# A minibinder against a bacterial HU protein

Our starting design has three helices and a long loop, and it sits against a bacterial HU family DNA-binding protein. The third helix lies on a largely hydrophobic surface, the first two add contacts alongside, and the loop pairs with a target strand.

The target: MSIAYSVNSKINPIQPDAPGRYYATAKSSGDVTLKQLGKEIAQRSTVNHADTLAVLEVLTQLLGDHIANGEIVRLGDFGRFNISLKSIGAENQAAFTSKNIEKAKINFRPGKDLQDTLKTLTYKKVSQAE

The starting binder: SSEAEYEYSLNEGRRILRELGFSDDEADAIIDRLLRAFSGVRAVPDGEDPDSDDDSPENKRLGAALAMLAMIQAAAAILQ

Folding the sequences together gives this model.
């Protein structure tokens, strides 16, 4: 399984007249929804209330499989997972190869309801920093 | 702060697992297992550049907790 990427130039904001350098942008191969994941879990098990651990285990495995295929995994209103890439810029598009890619990063973006809830949290300062 | 968000995620995950019938000890074990499974996942708040270079341990710790909570929420939704 591989992560698809496109190569795009980014302008230099300090020197906007300079030629841009080329960087990788992860290219999604599609997305998987919570509804689709639920269907896949049903294919792998007979789900009942006693098998919550089995659901969590299968869901974790499916998440890994779809992420490794470069897909965005959408967990409905709870959030989504995607991959982004850190790369070393190249002089031009032809010069960019996969060797410029330093690492893949797995991102989680919480859904709107969770983000709104997190904004309402109250904070208490303690005796040590952070 | 990220510590408050982390603690909320643990508490909410525990609450949902309790509603699903797990004891406190069982819920804590599930949460710990999920936090380990999602170690290294980064939180990307709304409006942030997902290509940013924020690989801090604090961001990954928060990312793991938020991912863990979302997985528990998703499992609860599937079981309904």
């Amino acid at each position: 399984m591989s992560i698809a990427y496109s190569v795009n130039s980014k302008i230099n904001p300090i020197q906007p007249d300079a030629p841009g350098r080329y960087y990788a942008t992860a290219k999604s191969s599609g997305d998987v929804t919570l509804k689709q994941l639920g269907k896949e879990i049903a294919q792998r098990s007979t789900v009942n209330h006693a098998d919550t651990l089995a659901v969590l285990e299968v869901l974790t495995q499916l998440l890994g499989d779809h992420i490794a295929n470069g897909e965005i995994v959408r967990l409905g209103d709870f959030g989504r997972f995607n991959i982004s890439l850190k790369s070393i810029g190249a002089e031009n598009q032809a010069a960019f190869t996969s060797k410029n890619i330093e690492k893949a990063k797995i991102n989680f973006r919480p859904g709107k309801d969770l983000q709104d809830t997190l904004k309402t949290l109250t904070y208490k300062k303690v005796s040590q920093a952070e | 702060s990220s510590e408050a968000e982390y603690e909320y995620s643990l508490n909410e995950g525990r609450r949902i697992l309790r509603e699903l019938g797990f004891s406190d000890d069982e819920a804590d074990a599930i949460i710990d297992r999920l936090l380990r499974a999602f170690s290294g996942v980064r939180a990307v708040p709304d409006g942030e550049d997902p290509d940013s270079d924020d690989d801090s341990p604090e961001n990954k710790r928060l990312g793991a907790a938020l991912a863990m909570l979302a997985m528990i929420q998703a499992a609860a939704a599937i079981l309904q």

Nothing here has been made or tested; all structures and binding effects are predictions. Each trial changes the baseline, meaning the best design so far. Residues are the binder's unless I assign them to the target.

## The loop and the target's strands

We begin with Ile30 to Val and Pro50 to Glu. Their predicted standing against the baseline: they outperform it. In the second helix, valine only grazes target Leu53, where isoleucine packed. In the loop, Pro50 offered a backbone hydrogen bond to target Ser84, while glutamate hydrogen-bonds to target Asn82 and forms a salt bridge with target Arg109. That charge pairing is a plausible source of the gain, though the changes come together. Both carry forward.

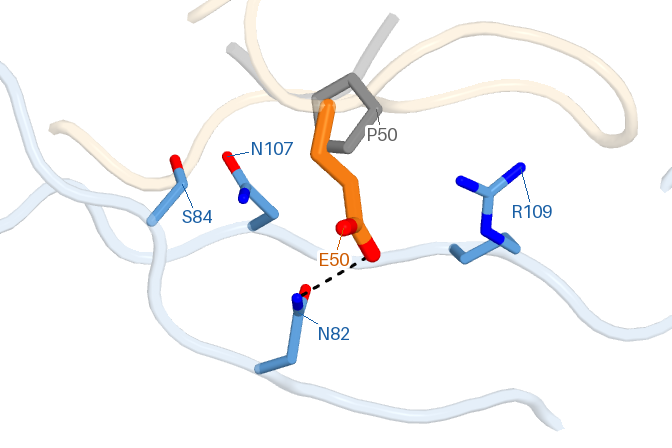
Pro50 to Glu beside target Asn82, Ser84, Asn107 and Arg109, with the old side chain gray, the new one orange and the target blue. Here and below, any dashes link polar atoms that lie close in one sampled model; the description keeps to bonds found in a majority of the models.

Versus the baseline, Arg42 to Ser with Ser52 to Gly is predicted to bind worse. Serine keeps the loop's backbone bonds to target Ile106 and Phe108. It removes a positive charge near target Lys105, but also gives up packing there and a hydrogen bond to target Asn107. Gly52 gains a backbone bond to that lysine, yet its flexibility may carry a cost. We keep neither.

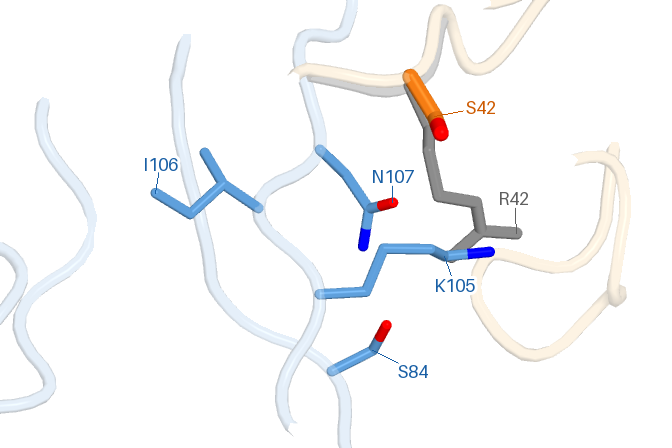
Arg42 to Ser beside target Ser84, Lys105, Ile106 and Asn107.

Here is the binder carrying Ala43 to Val, Glu50 to Asp and Leu79 to Met, which is expected to roughly match the baseline. Val43 reaches target Pro110, and Asp50 keeps glutamate's bonds to target Asn82 and Arg109. At the end of the third helix, methionine extends leucine's contacts to target His49 and Asp51. The extra contact brings no clear gain, so the baseline stays.

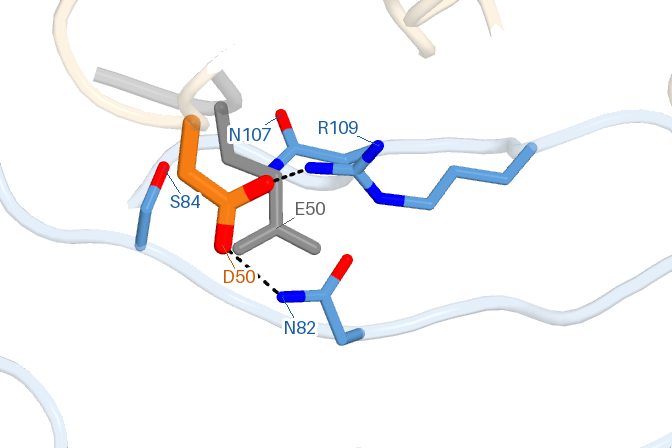
Glu50 to Asp beside target Asn82, Ser84, Asn107 and Arg109.

## The helical face and the adjoining loop

With Asp46 to Ser, Ile72 to Tyr and Gln73 to Ile included, the binder is predicted to fall far below the baseline. No reliable pose emerges, so we can only reason from the old contacts. Asp46 lay against target Gln115, Ile72 brushed target Leu56, and Gln73 rested on target Phe78. A bulky tyrosine or a branched isoleucine may fit this helix face poorly.

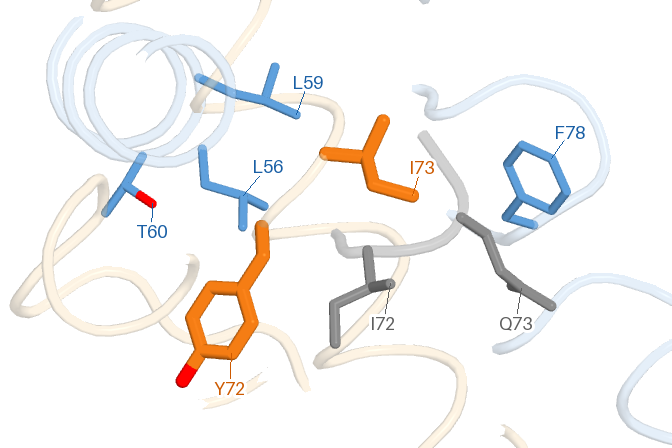
Gln73 to Ile and Ile72 to Tyr, overlaid on the earlier pose, with target Leu56, Leu59, Thr60 and Phe78.

Next come Tyr8 to Phe and Pro45 to Leu; their predicted standing is far below the baseline. The binder's placement becomes uncertain. In the first helix, Tyr8 covered target Thr117, Leu118 and Leu121, while Pro45 made a backbone bond to target Arg109. Losing the tyrosine hydroxyl or the proline's rigidity could matter, but the contacts don't settle it.

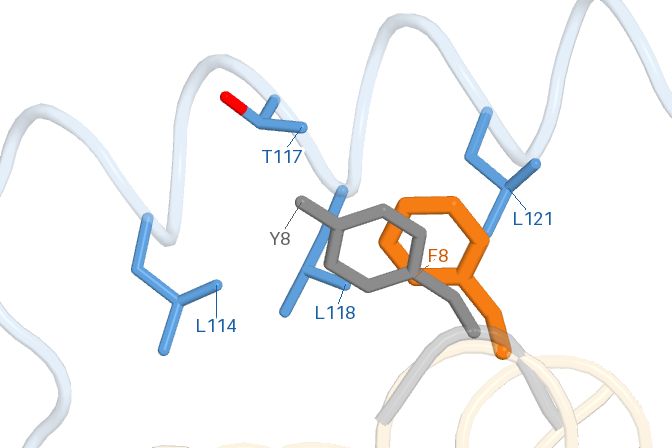
Tyr8 to Phe, overlaid on the earlier pose, with target Leu114, Thr117, Leu118 and Leu121.

Versus the baseline, Glu48 to Val with Leu66 to Arg is computed to bind far worse. Val48 keeps the backbone bond to target Arg109 but removes a negative charge near it. Arg66 still touches target Phe108 and adds target Pro110, while Ala67 loses its contact with the phenylalanine. I suspect this hydrophobic patch is a costly place for a charge.

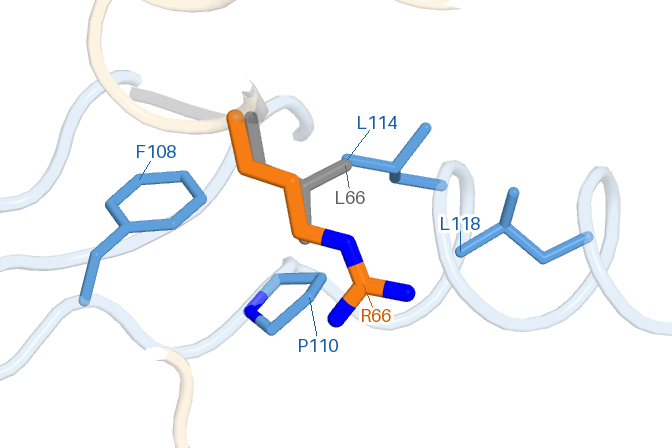
Leu66 to Arg beside target Phe108, Pro110, Leu114 and Leu118.

Now the binder carries Ala67 to Glu, Ala74 to Leu and Leu79 to Tyr, and it is predicted to trail the baseline badly. No dependable complex appears. Ala67 sat against target Phe81 and Phe108, Ala74 against target Leu75, and Leu79 against target Ala50, Thr52 and Val55. All three side chains grow, and one puts charge beside aromatic rings, so crowding or charge burial could be responsible.

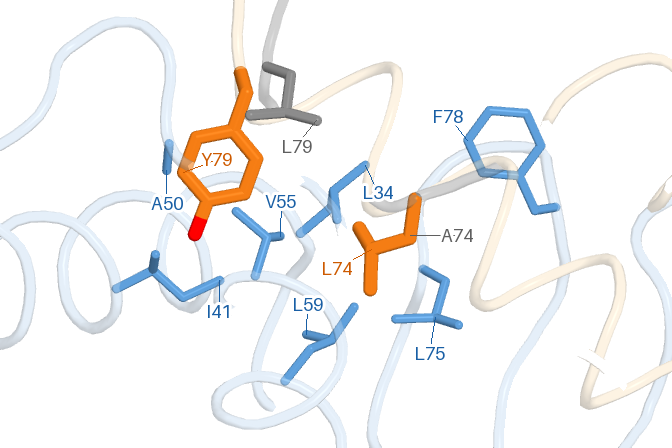
Leu79 to Tyr and Ala74 to Leu, overlaid on the earlier pose, with target residues including Ala50, Val55, Leu75 and Phe78.

With Ala4 to Ser, Leu17 to Gln and Val44 to Phe included, we expect the binder to underperform the baseline by a wide margin. Its pose is unresolved. Ala4 and Leu17 hardly met the target, but Val44 lay on target Asn107 and Arg109 and shared backbone bonding with target Phe108. A ring might disturb that pairing, or Gln17 might weaken the binder's own fold.

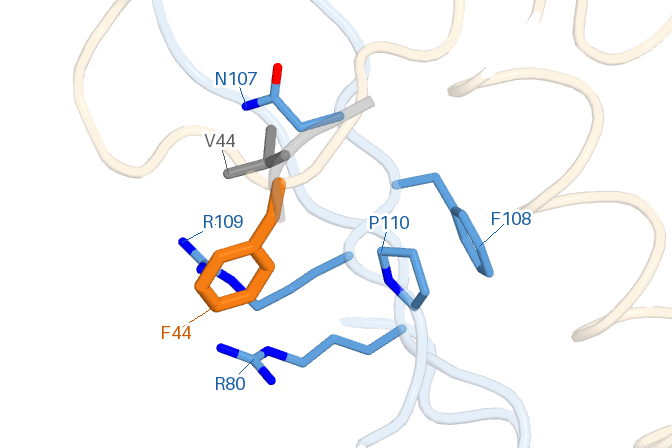
Val44 to Phe, overlaid on the earlier pose, with target Arg80, Asn107, Phe108, Arg109 and Pro110.

Take Gly47 to Tyr, Gln73 to Ile and Leu79 to Ala. Their computed standing: far behind the baseline. Again we have no trustworthy pose. Tyrosine could restrict the loop where glycine skimmed target Arg109, and alanine probably cannot fill leucine's place by target Val55. Ile73, at the target Phe78 contact, has now appeared in two steep declines, though never alone.

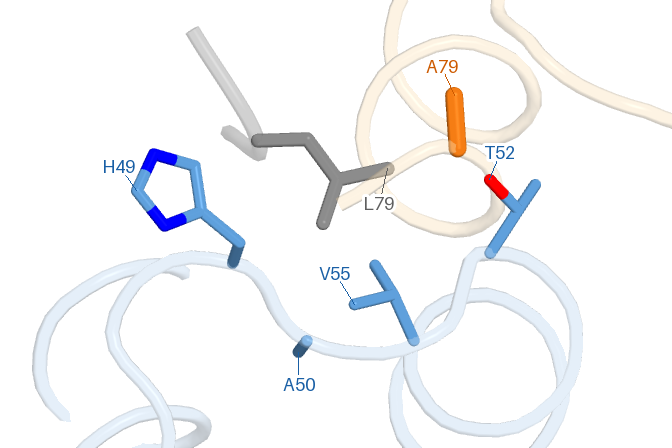
Leu79 to Ala, overlaid on the earlier pose, with target His49, Ala50, Thr52 and Val55.

## The second helix and the loop

Versus the baseline, Ala37 to Arg, Arg42 to Ser and Pro45 to Leu together are predicted to bind better. Arg37 reaches target Thr60, where alanine had no lasting contact. Ser42 keeps the strand pairing without placing a like charge beside target Lys105. Leu45 trades a backbone bond to target Arg109 for hydrophobic contact with target Pro110, and Asp46 gains a further hydrogen bond to target Gln115. Notice that Ser42 and Leu45 each appeared in a losing combination, so context seems to matter. All three carry forward.

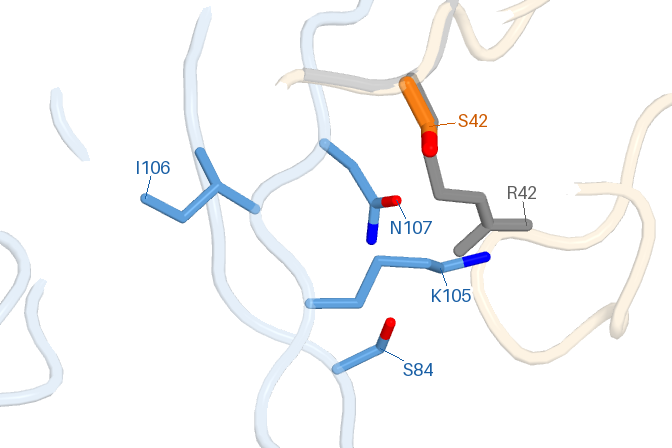
Arg42 to Ser beside target Ser84, Lys105, Ile106 and Asn107.

Here the binder carries Gly13 to Ala, Asp24 to Pro and Ser52 to Gly, and its modelled binding falls far short of the baseline. Positions 13 and 24 stay clear of the target before and after. Gly52 loses serine's backbone bond to target Lys105. Despite some new bonds elsewhere, Asp46 loses its salt bridge to target Lys119 and Glu50 its backbone bond to target Ser84, suggesting a looser loop.

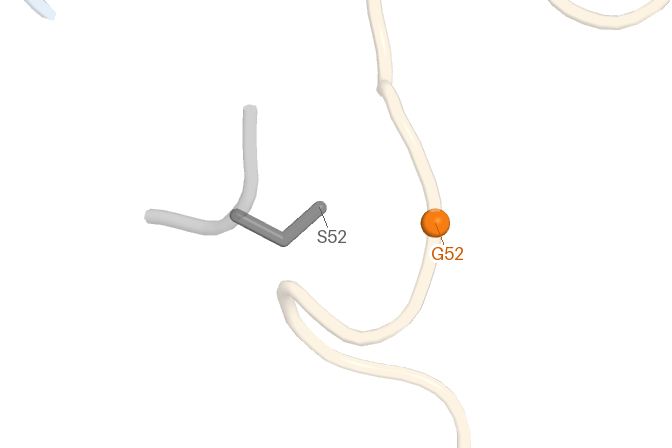
Ser52 to Gly, with the old binder overlaid on the new pose and no target residue near enough to draw.

With Gly13 to Ala, Val30 to Ile and Ser52 to Gly included, the binder is expected to track the baseline closely. Ala13 still makes no steady contact, and Gly52 again loses the bond to target Lys105. Ile30 restores packing on target Leu53, which may offset that loss and others, including Asp53's salt bridge to target Lys86. The baseline stays.

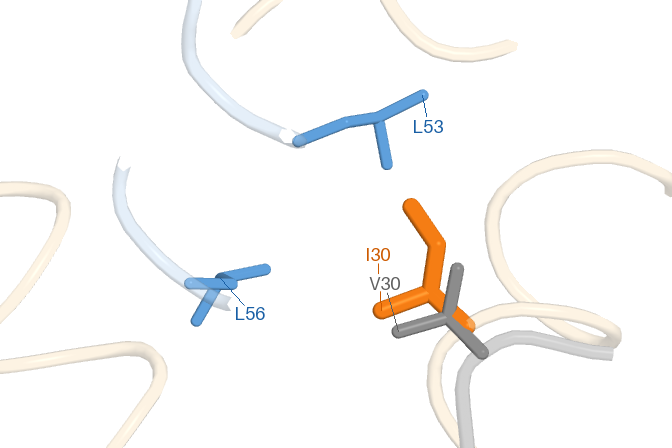
Val30 to Ile beside target Leu53 and Leu56.

## The loop's middle and the surrounding helices

Now Leu34 to Ala, Leu45 to Ile and Asp46 to Glu; in predicted standing, they lag far behind the baseline. The model cannot place this binder with confidence. Alanine shortens the side chain that met target Leu56, and isoleucine reshapes the one on target Pro110. Glutamate keeps the charge, but its extra length may misalign the bonds to target Gln115 and Lys119.

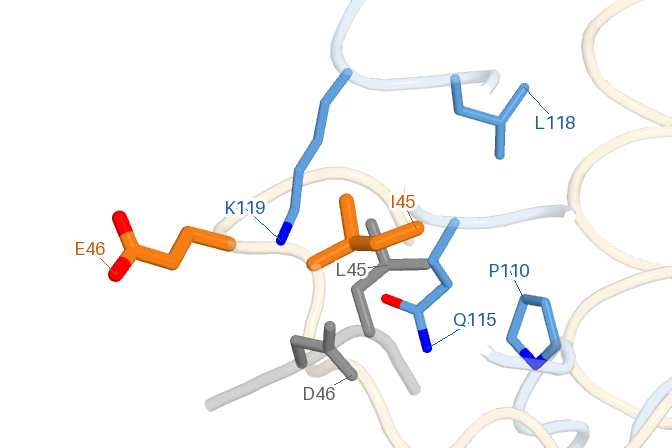
Asp46 to Glu and Leu45 to Ile, overlaid on the earlier pose, with target Pro110, Gln115, Leu118 and Lys119.

Versus the baseline, Glu5 to Asp, Leu34 to Ile and Ala43 to Val are together predicted to bind worse. Asp5 still meets target Leu118, Ile34 still meets target Leu56, and Val43 adds target Pro110. However, the salt bridges from Asp46 to target Lys119 and Asp53 to target Lys86 disappear, which may explain the decline.

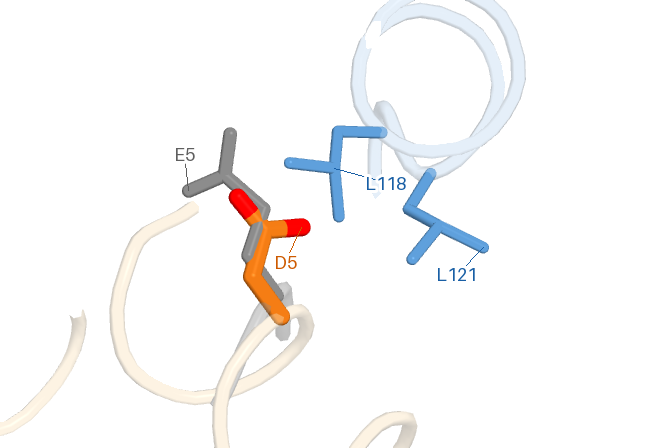
Glu5 to Asp beside target Leu118 and Leu121.

Consider the binder with Leu45 to Asp, Ala67 to Trp and Gln73 to Val, which is computed to underperform the baseline greatly. No convincing pose results. Aspartate replaces a hydrophobic partner for target Pro110, and valine changes the contact with target Phe78. Tryptophan, like glutamate earlier, may be too large for alanine's space against target Phe81 and Phe108.

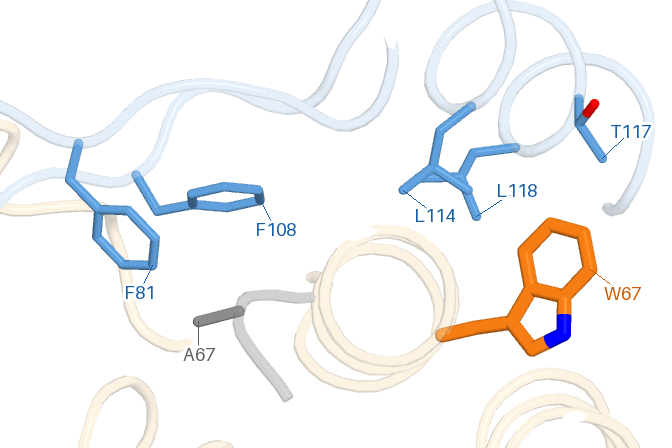
Ala67 to Trp, overlaid on the earlier pose, with target Phe81, Phe108, Leu114, Thr117 and Leu118.

With Leu45 to Glu, Asp46 to Asn and Ala75 to Leu included, the binder is expected to do far worse than the baseline. Glu45 exchanges packing on target Pro110 for a backbone bond to target Arg109. Neutral Asn46 loses the bonds to target Gln115 and Lys119. Leu75 adds target Thr52 to alanine's contacts with target Val55 and Leu56, but Leu20 and Leu69 lose contacts, perhaps because the added bulk shifts the helices.

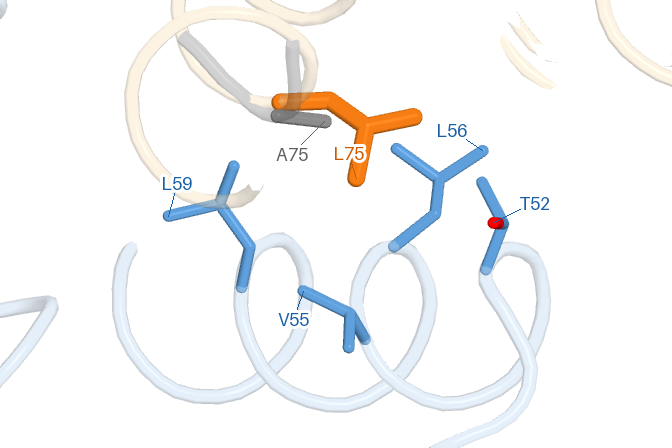
Ala75 to Leu beside target Thr52, Val55, Leu56 and Leu59.

Take Gly13 to Ala and Ser52 to Gly by themselves. Their predicted standing: far below the baseline. The pose is too uncertain to read; previously, only Ser52 held a contact, with target Lys105. This same pair matched the baseline when Val30 to Ile accompanied it, so isoleucine appears helpful in that setting. We should therefore be wary of crediting Val30 for the first trial's gain.

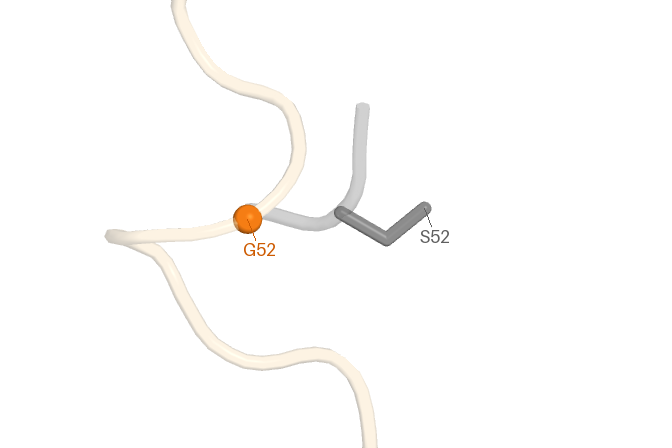
Ser52 to Gly, with no target residue near enough to draw.

## What the target wants

The best design combines Ile30 to Val, Ala37 to Arg, Arg42 to Ser, Pro45 to Leu and Pro50 to Glu. It has a confidently modelled interface and is predicted to bind far better than the start.

Its sequence: SSEAEYEYSLNEGRRILRELGFSDDEADAVIDRLLRRFSGVSAVLDGEDEDSDDDSPENKRLGAALAMLAMIQAAAAILQ

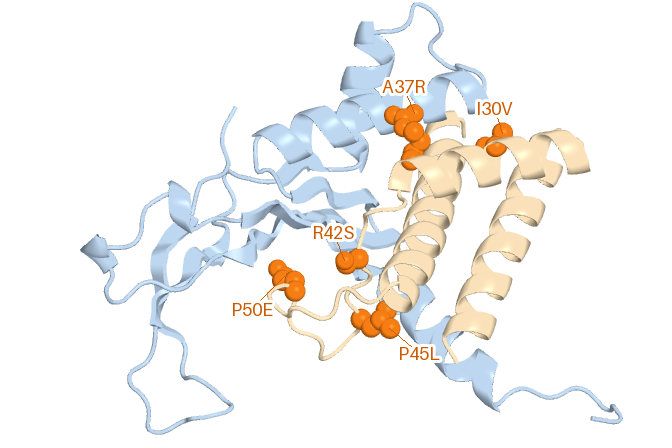
The final complex, with the target pale blue, the binder pale orange and the changed side chains as orange spheres.

Because the changes came in groups, advice on any one position is an inference. The predictions favor a close-fitting, mostly hydrophobic third helix: alanines at 67, 70, 74, 75 and 77, with larger nonpolar residues at 66, 69, 71, 78 and 79. Gln73 is best retained against target Phe78. Tyr8, Leu34, Arg37 and Phe38 extend the contact from the other helices.

In the loop, they favor backbone pairing from Ser42 and Val44 to target Ile106 and Phe108, with leucine at 45 on target Pro110. Acidic side chains meet the target's positive charges: Asp46 with Lys119, Glu or Asp at 50 with Arg109, Asp53 with Lys86, and Asp55 with Lys103.

They argue against enlarging the helix's contact alanines, putting charge at 45, 66 or 67, replacing Asp46, or placing glycine at 52.